# Mutating a minibinder against toxin Doc

The target was toxin Doc from Rhodobacterales: MPIGRRHYRVTLADAVYANSVCVEEFGGHHGAHDVSTLLGALGRPYHGYHKRIWTKGAALLHGIATAHGFADGNKRTSLLMLFLLYERSHYWLQTRETDRWDDVVVNVVTGEMTQAQLEQFLKERTLRLD

The starting binder was: MTEEEALAALEEMVRTRSDDAERLYEIAKALASHPSSGEDIDAFAEALLRVKSSRDRRRIIAVLSPRQRYLLYLRLASSGRLN

Structure prediction before any mutation:
């Protein structure tokens, strides 16, 4: 077990690939049309006091889902990037059959779920892998 | 194991509600080099959810291609209502 767990730093390439899978599977137009905004969303988890994996995850999900950096698939891309961050950082995000992750992302986009509420939701489902 | 054998084994694991992590790992290795249908990913997700060990689940997921992992994640998380 490593001493001091480092969190994976997501990249633009990660997001572009994740978005391409979303568009291929669910339809829509390929492409990032606001790269500057997308880079901001991708960097946001690594600024400030986002020490915990769930605070980074919340910032990442919110940022990608609301930034509209891709032509289509922004919400699904935000979920894929959340799971990627967790797994590459050696965490498991427990998804339960009763969870409505599409509703979670919609509520984040509409503001019905705040970033703090999203952080708590993720914390409750966070397992640290050894 | 061939792709055909792996798909048959996966189908059997789902039908019998098996939690055999080593079997699923071998199936994952056999499928990693092949395109997977949505039905194959659905079956894989069902089998994976029965594996109790977090370490085993991570090990199995790590063998999949990047595309297969993303399709799996979408199946595990999505109800299809995202815009």
């Amino acid at each position: 077990m490593p001493i001091g767990r480092r969190h994976y730093r997501v990249t633009l390439a990660d997001a572009v690939y994740a978005n391409s899978v979303c568009v291929e599977e669910f339809g829509g137009h390929h492409g990032a049309h606001d790269v500057s905004t997308l880079l901001g969303a991708l960097g946001r988890p690594y600024h400030g006091y986002h020490k915990r994996i769930w605070t980074k995850g919340a910032a990442l999900l919110h940022g990608i889902a609301t930034a509209h950096g891709f032509a289509d698939g922004n919400k699904r891309t935000s979920l894929l990037m959340l799971f990627l961050l967790y797994e590459r950082s050696h965490y498991w995000l427990q998804t339960r059959e009763t969870d409505r992750w599409d509703d979670v992302v919609v509520n984040v986009v509409t503001g019905e779920m705040t970033q703090a509420q999203l952080e708590q939701f993720l914390k409750e489902r966070t397992l640290r892998l050894d | 194991m061939t792709e055909e054998e792996a798909l048959a084994a996966l189908e059997e694991m789902v039908r019998t509600r098996s939690d055999d992590a080593e079997r699923l790992y071998e199936i994952a290795k056999a499928l990693a080099s092949h395109p997977s249908s949505g039905e194959d990913i659905d079956a894989f997700a069902e089998a994976l959810l029965r594996v109790k060990s977090s370490r085993d689940r991570r090990r199995i997921i790590a063998v999949l291609s990047p595309r297969q992992r993303y399709l799996l994640y979408l199946r595990l998380a999505s109800s299809g209502r995202l815009n």

All structures and effects on binding described here were computed rather than measured.

## Helix 5 and the binder's tail

Step 1 made A77L in binder helix 5, where the alanine rested against target F83 and W101. The variant was predicted to bind more tightly and became the incumbent, the design on which further mutations were built. Leucine kept both aromatic partners and probably filled the space beside them better than a methyl group could.

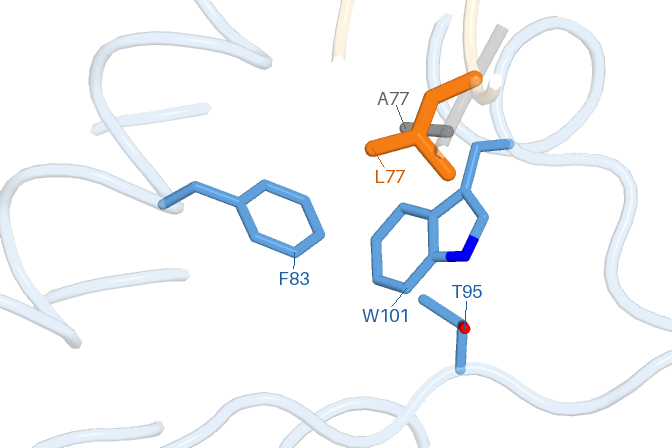
A77L, with the old side chain in gray, the new one in orange, and target F83, T95 and W101 in blue. Each close-up shows one of several predicted models, with close polar atoms joined by dashes; the discussion ignores those that don't recur across predictions.

Step 2 tried R67F+N83S. R67 only grazed target Y17 and E24, while the binder's terminal N83 made backbone hydrogen bonds with target N74 and K75. This pair was predicted to bind far more weakly. No reliable pose emerged, and the old contacts offered little explanation for so large a loss.

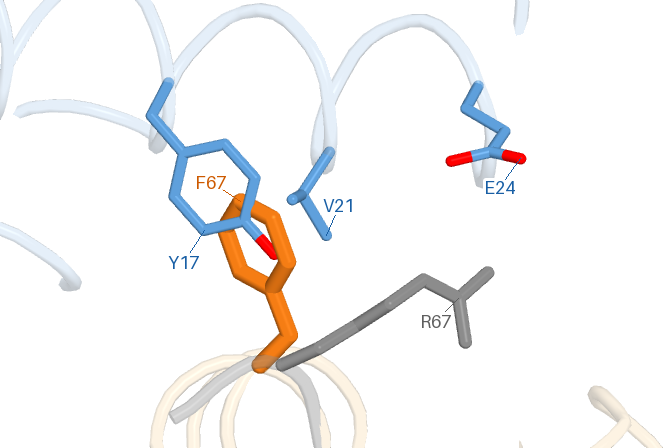
R67F, laid onto the incumbent's pose beside target Y17, V21 and E24.

In step 3, R69I+Y73L changed two partners of target E87. R69 formed a salt bridge with it, and Y73 hydrogen-bonded to it while also touching target L80 and F83. Predicted binding was much weaker, with no dependable placement of the binder. Leaving the glutamate beside two purely hydrophobic side chains was a plausible cause.

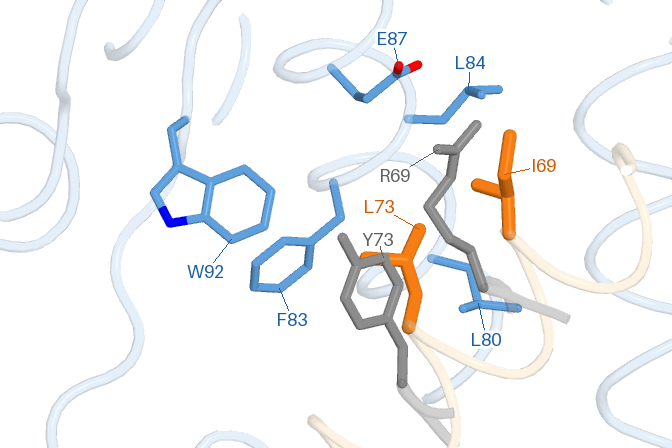
R69I+Y73L near target L80, F83, L84, E87 and W92.

Step 4 combined R67Q+L74Q. R67 had only its glancing contacts, whereas L74 nestled among target V21, C22, E25, F26, R76 and L80. The design was predicted to bind far more weakly, and its pose was uncertain. Burying a polar amide in the leucine's largely nonpolar pocket seemed the likelier problem, although neither mutation was tested alone.

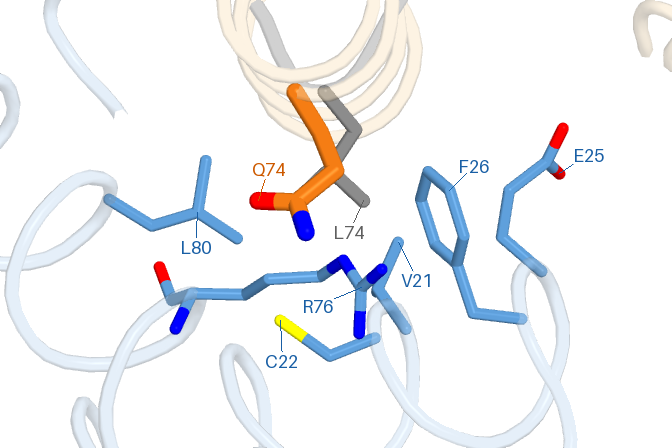
L74Q, laid onto the incumbent's pose among target V21, C22, E25, F26, R76 and L80.

Step 5 made Y73F+L77I, removing the hydroxyl that bonded to target E87 and reshaping the leucine that met target F83 and W101. The result was predicted to bind more weakly. The binder shifted, bringing F73 against target L79, L80 and F83 and leaving I77 with only target L79. The missing hydrogen bond, isoleucine's branch near the backbone, or both may have been responsible.

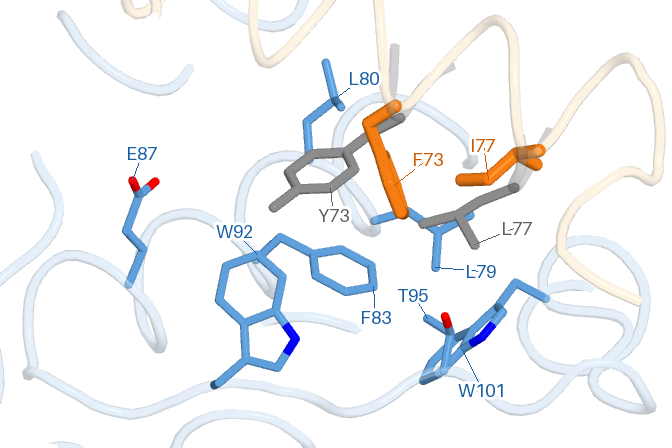
Y73F+L77I with target L79, L80, F83, E87 and W101.

Step 6 was Y70L+L77D. Y70 lay across target Y17, A18, V21 and L80, and L77 sat against target F83 and W101. Binding was predicted to be far weaker, and the complex could not be modelled with confidence. A carboxylate would probably be costly to bury against those aromatic rings, though the lost ring at binder position 70 may also have mattered.

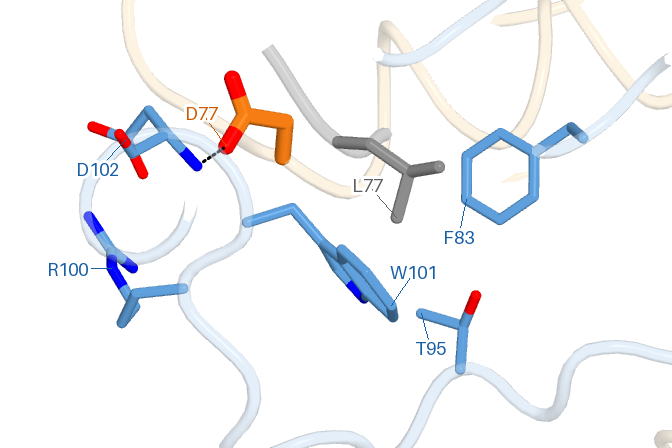
L77D beside target F83, T95, R100, W101 and D102.

Step 7 changed that tyrosine alone, with Y70A removing the ring that covered target Y17, A18, V21 and L80. This variant was predicted to bind more weakly. Alanine reached only target L80, which suggested that the patch needed a large side chain to span it.

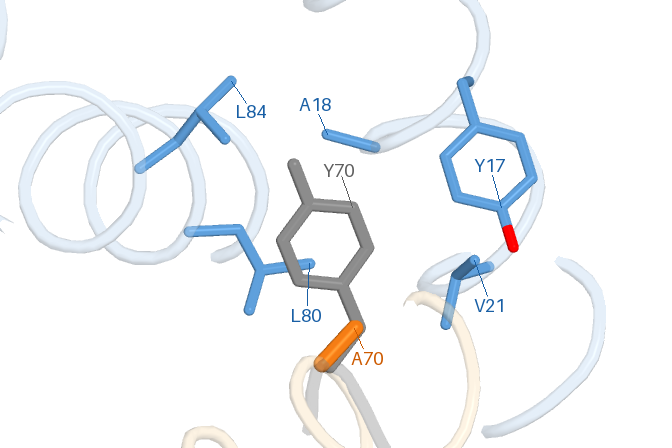
Y70A facing target Y17, A18, V21, L80 and L84.

## Helix 4 and target W92

Step 8 introduced I61Y in binder helix 4, where isoleucine leaned on W92 in a target strand. The tyrosine version was predicted to bind more weakly. It still touched target W92, so the contacts did not explain the drop.

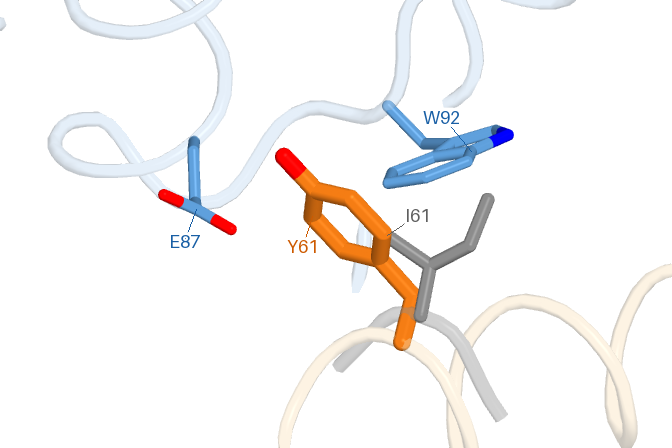
I61Y next to target E87 and W92.

In step 9, I61F+R69N altered both the contact with target W92 and the salt bridge to target E87. The pair was predicted to bind more weakly than the incumbent. F61 stayed on the tryptophan and binder Y73 gained contact with it, but N69 scarcely reached the glutamate. The lost charge pair may have hurt, and neither aromatic tried at binder position 61 had shown a benefit.

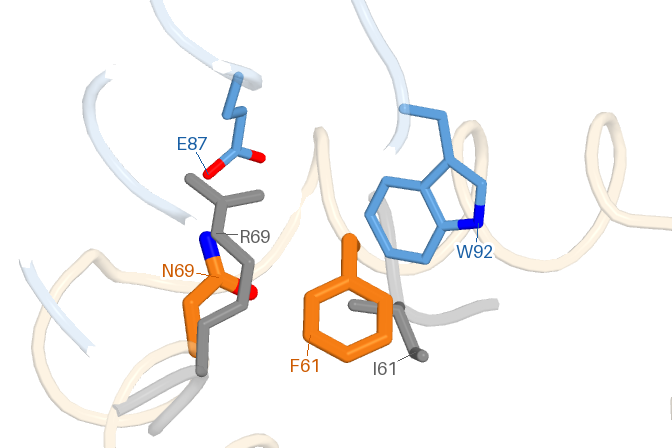
I61F+R69N with target E87 and W92.

## Helix 5, the following loop and the target's acidic residues

Step 10 tested L71W+N83Y. L71 touched target V21 and E25, and N83 had its backbone bonds to target N74 and K75. Much weaker binding was predicted, without a trustworthy pose. Either bulky ring might have crowded the interface, but their effects could not be separated.

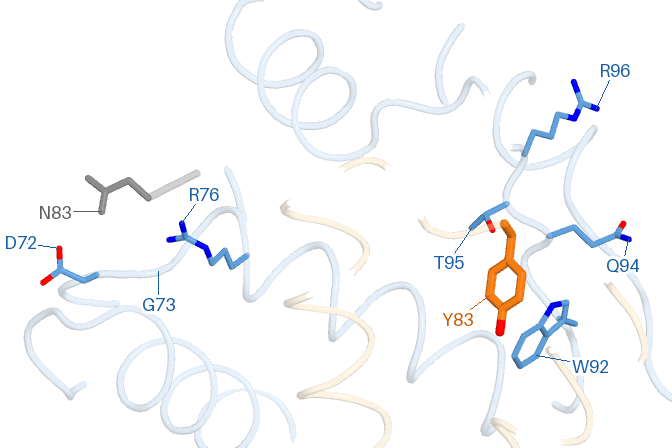
N83Y, laid onto the incumbent's pose with target D72, G73, R76, W92, Q94, T95 and R96.

Step 11 made L71R+S79G, replacing the leucine on target V21 and E25 and a loop serine that hydrogen-bonded to target D102. The design was predicted to bind more tightly, and both mutations joined A77L in the incumbent. R71 lay along target E25 and formed a salt bridge with it, while G79 had no consistent contact. Matching the glutamate's charge probably helped, though glycine may also have eased the loop's conformation.

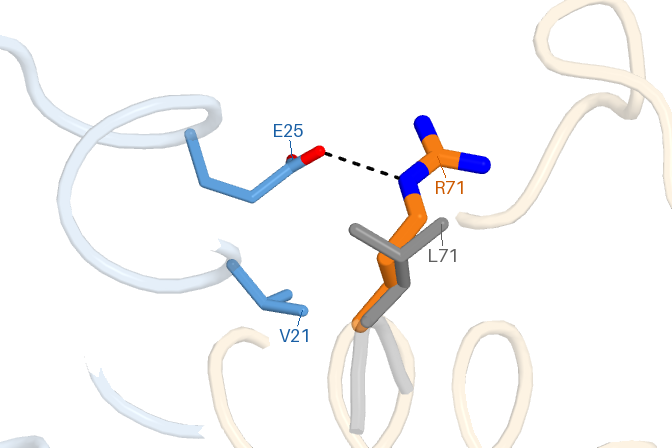
L71R beside target V21 and E25.

Step 12, I61V+L77V, shortened the isoleucine on target W92 and the leucine on target F83 and W101. It was predicted to bind far more weakly. V61 lost the tryptophan and merely brushed target E87, while V77 kept its partners and added target L79. Binder Y73 stopped resting against target E87, and binder R67 gained a salt bridge to target E25. Looser packing with the smaller side chains was a reasonable explanation.

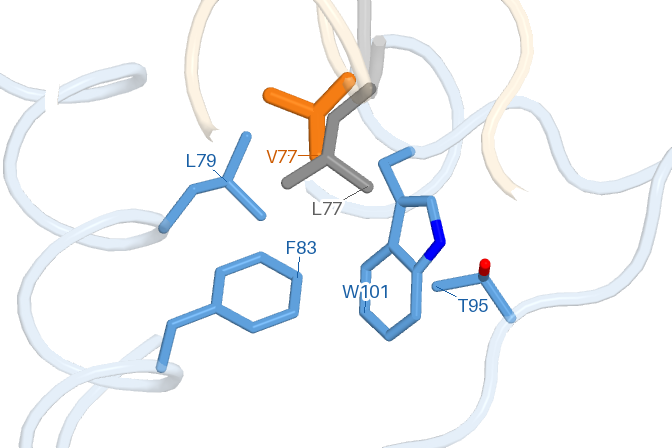
L77V among target L79, F83, T95 and W101.

Step 13 paired Y73A+R75F. Y73 contacted target L80 and F83 and hydrogen-bonded to target E87, while R75 formed a salt bridge with target E25. The variant was predicted to bind much more weakly and had no well-defined pose. It had given up a packed ring and two polar links, any of which could have contributed.

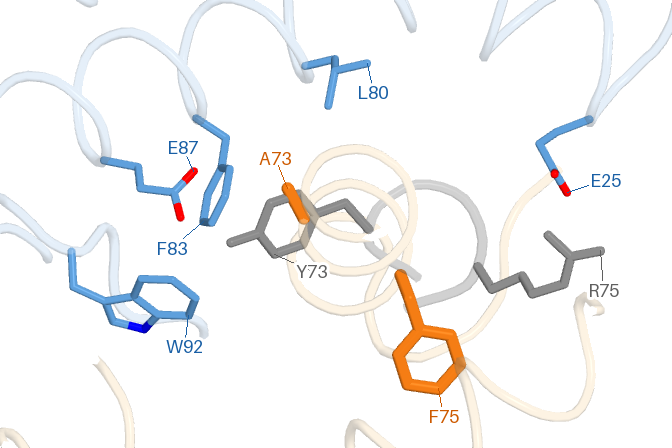
Y73A+R75F with target E25, L80, F83, E87 and W92.

Step 14 brought Y70F+S78G. Y70 covered target Y17, A18, V21 and L80, and S78 made only faint contact with target D102. This design was predicted to bind far more tightly and became the incumbent. F70 kept those partners and added target L84, while G78 remained marginal. Binder R69 now rested against target E87 and the G79 backbone hydrogen-bonded to target R76, although binder Y73 lost target L80. The nonpolar patch may have preferred a ring without a hydroxyl, and consecutive glycines may have let the loop settle closer. Neither mutation could be credited alone.

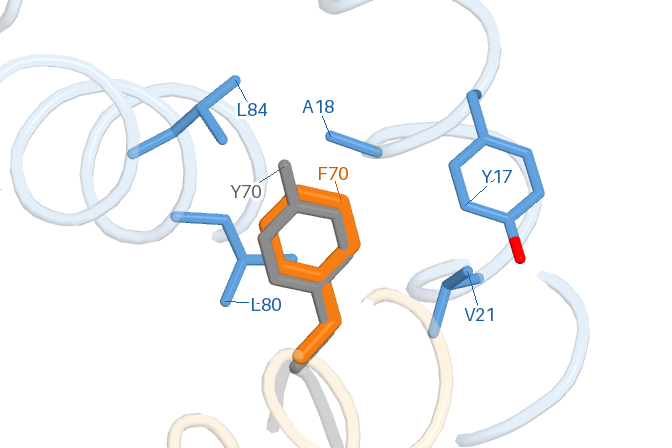
Y70F facing target Y17, A18, V21, L80 and L84.

Step 15 tried K52E+L77V. K52 had no lasting target contact, whereas L77 touched target F83 and W101 and shared a backbone hydrogen bond with target D102. Predicted binding was far weaker. V77 traded target F83 for L79, and its backbone bond moved to target W101. The bond from binder G79 to target R76 disappeared, as did the salt bridge from binder R81 to target D102. The short, beta-branched valine probably displaced the loop, though the charge reversal could not be excluded.

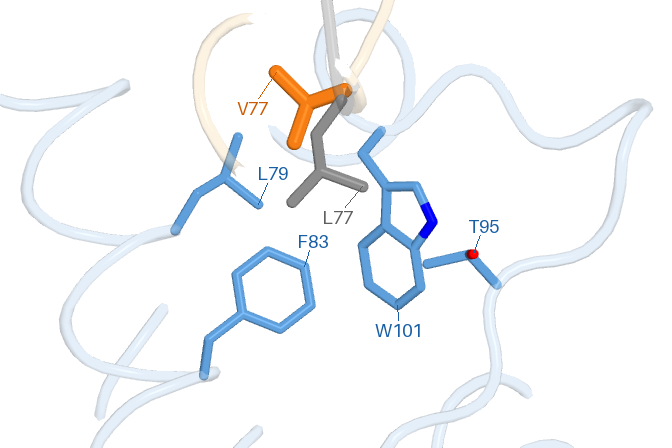
L77V with target L79, F83, T95 and W101.

## Helix 4 and the outer helices

Step 16 made E3R+S54A. E3, in helix 1, had no regular partner on the target, and S54 hydrogen-bonded to target Q94. The variant was predicted to bind about as tightly as the incumbent, which was retained. Neither new residue held a target contact, suggesting that the serine's bond contributed little.

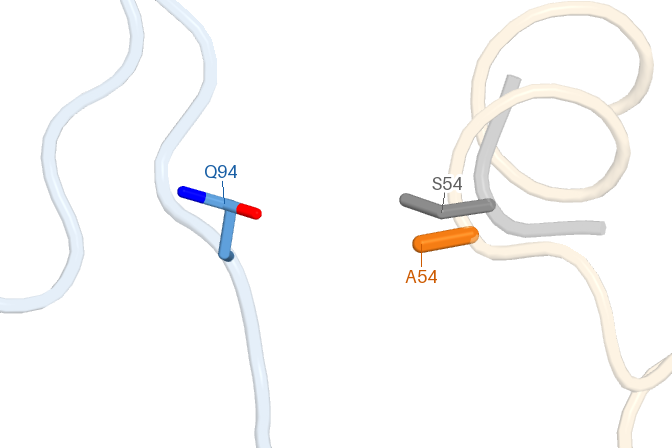
S54A beside target Q94.

Step 17 was K29R+R58F. K29, in helix 2, did not consistently touch the target, while R58 lay against target W92 and L129. The pair was predicted to bind more weakly. R29 remained unengaged, F58 kept both partners, and binder N83 gained backbone bonds to target K75 and R76. These contacts gave no clear reason for the loss.

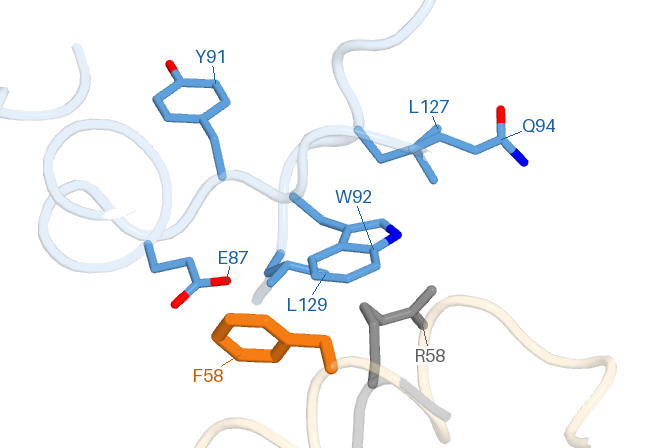
R58F near target Y91, W92, Q94, L127 and L129.

## The interface as a whole

The best design came from step 14. It carried Y70F+L71R+L77's founding mutation A77L, along with S78G+S79G, and was predicted to bind far more tightly than the start, with a confidently modelled interface.

Its sequence was: MTEEEALAALEEMVRTRSDDAERLYEIAKALASHPSSGEDIDAFAEALLRVKSSRDRRRIIAVLSPRQRFRLYLRLLGGGRLN

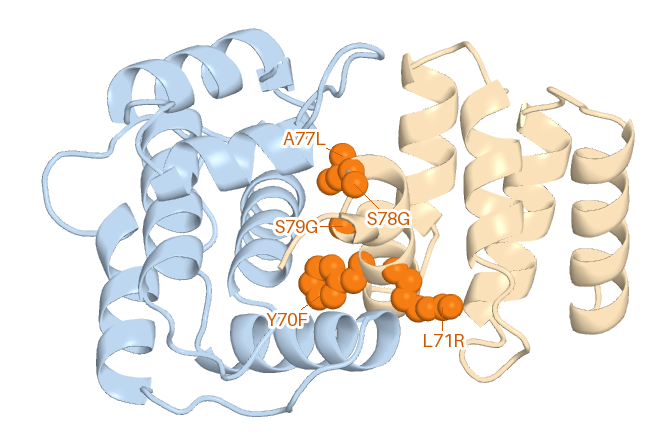
The final complex, with the target in pale blue, the binder in pale orange and the side chains that differ from the start as orange spheres.

The predictions favored a hydrophobic face on binder helix 5. Phenylalanine at position 70 spanned target Y17, A18, V21, L80 and L84, leucine at 74 filled the pocket around target C22 and F26, and leucine at 77 met target F83 and W101. Tyrosine at 73 supplied both a ring for target F83 and a hydrogen bond for target E87.

Around that face, the favored design matched the target's acids with arginines: binder R67 with target E24, R69 with E87, R71 and R75 with E25, and R81 with D102. Glycines at binder positions 78 and 79 accompanied predicted gains, though neither was tested alone, and binder G79 and L82 offered backbone bonds to target R76. On helix 4, R58 and I61 covered target W92.

The clearest things to avoid, from single mutations, were alanine at binder position 70 or 77 and tyrosine at 61. Paired mutations also argued, less directly, against beta-branched or acidic residues at 77, a polar residue at 74, replacing Y73, giving up the arginines at 69 and 75, and adding aromatic bulk at 58, 67 or 71.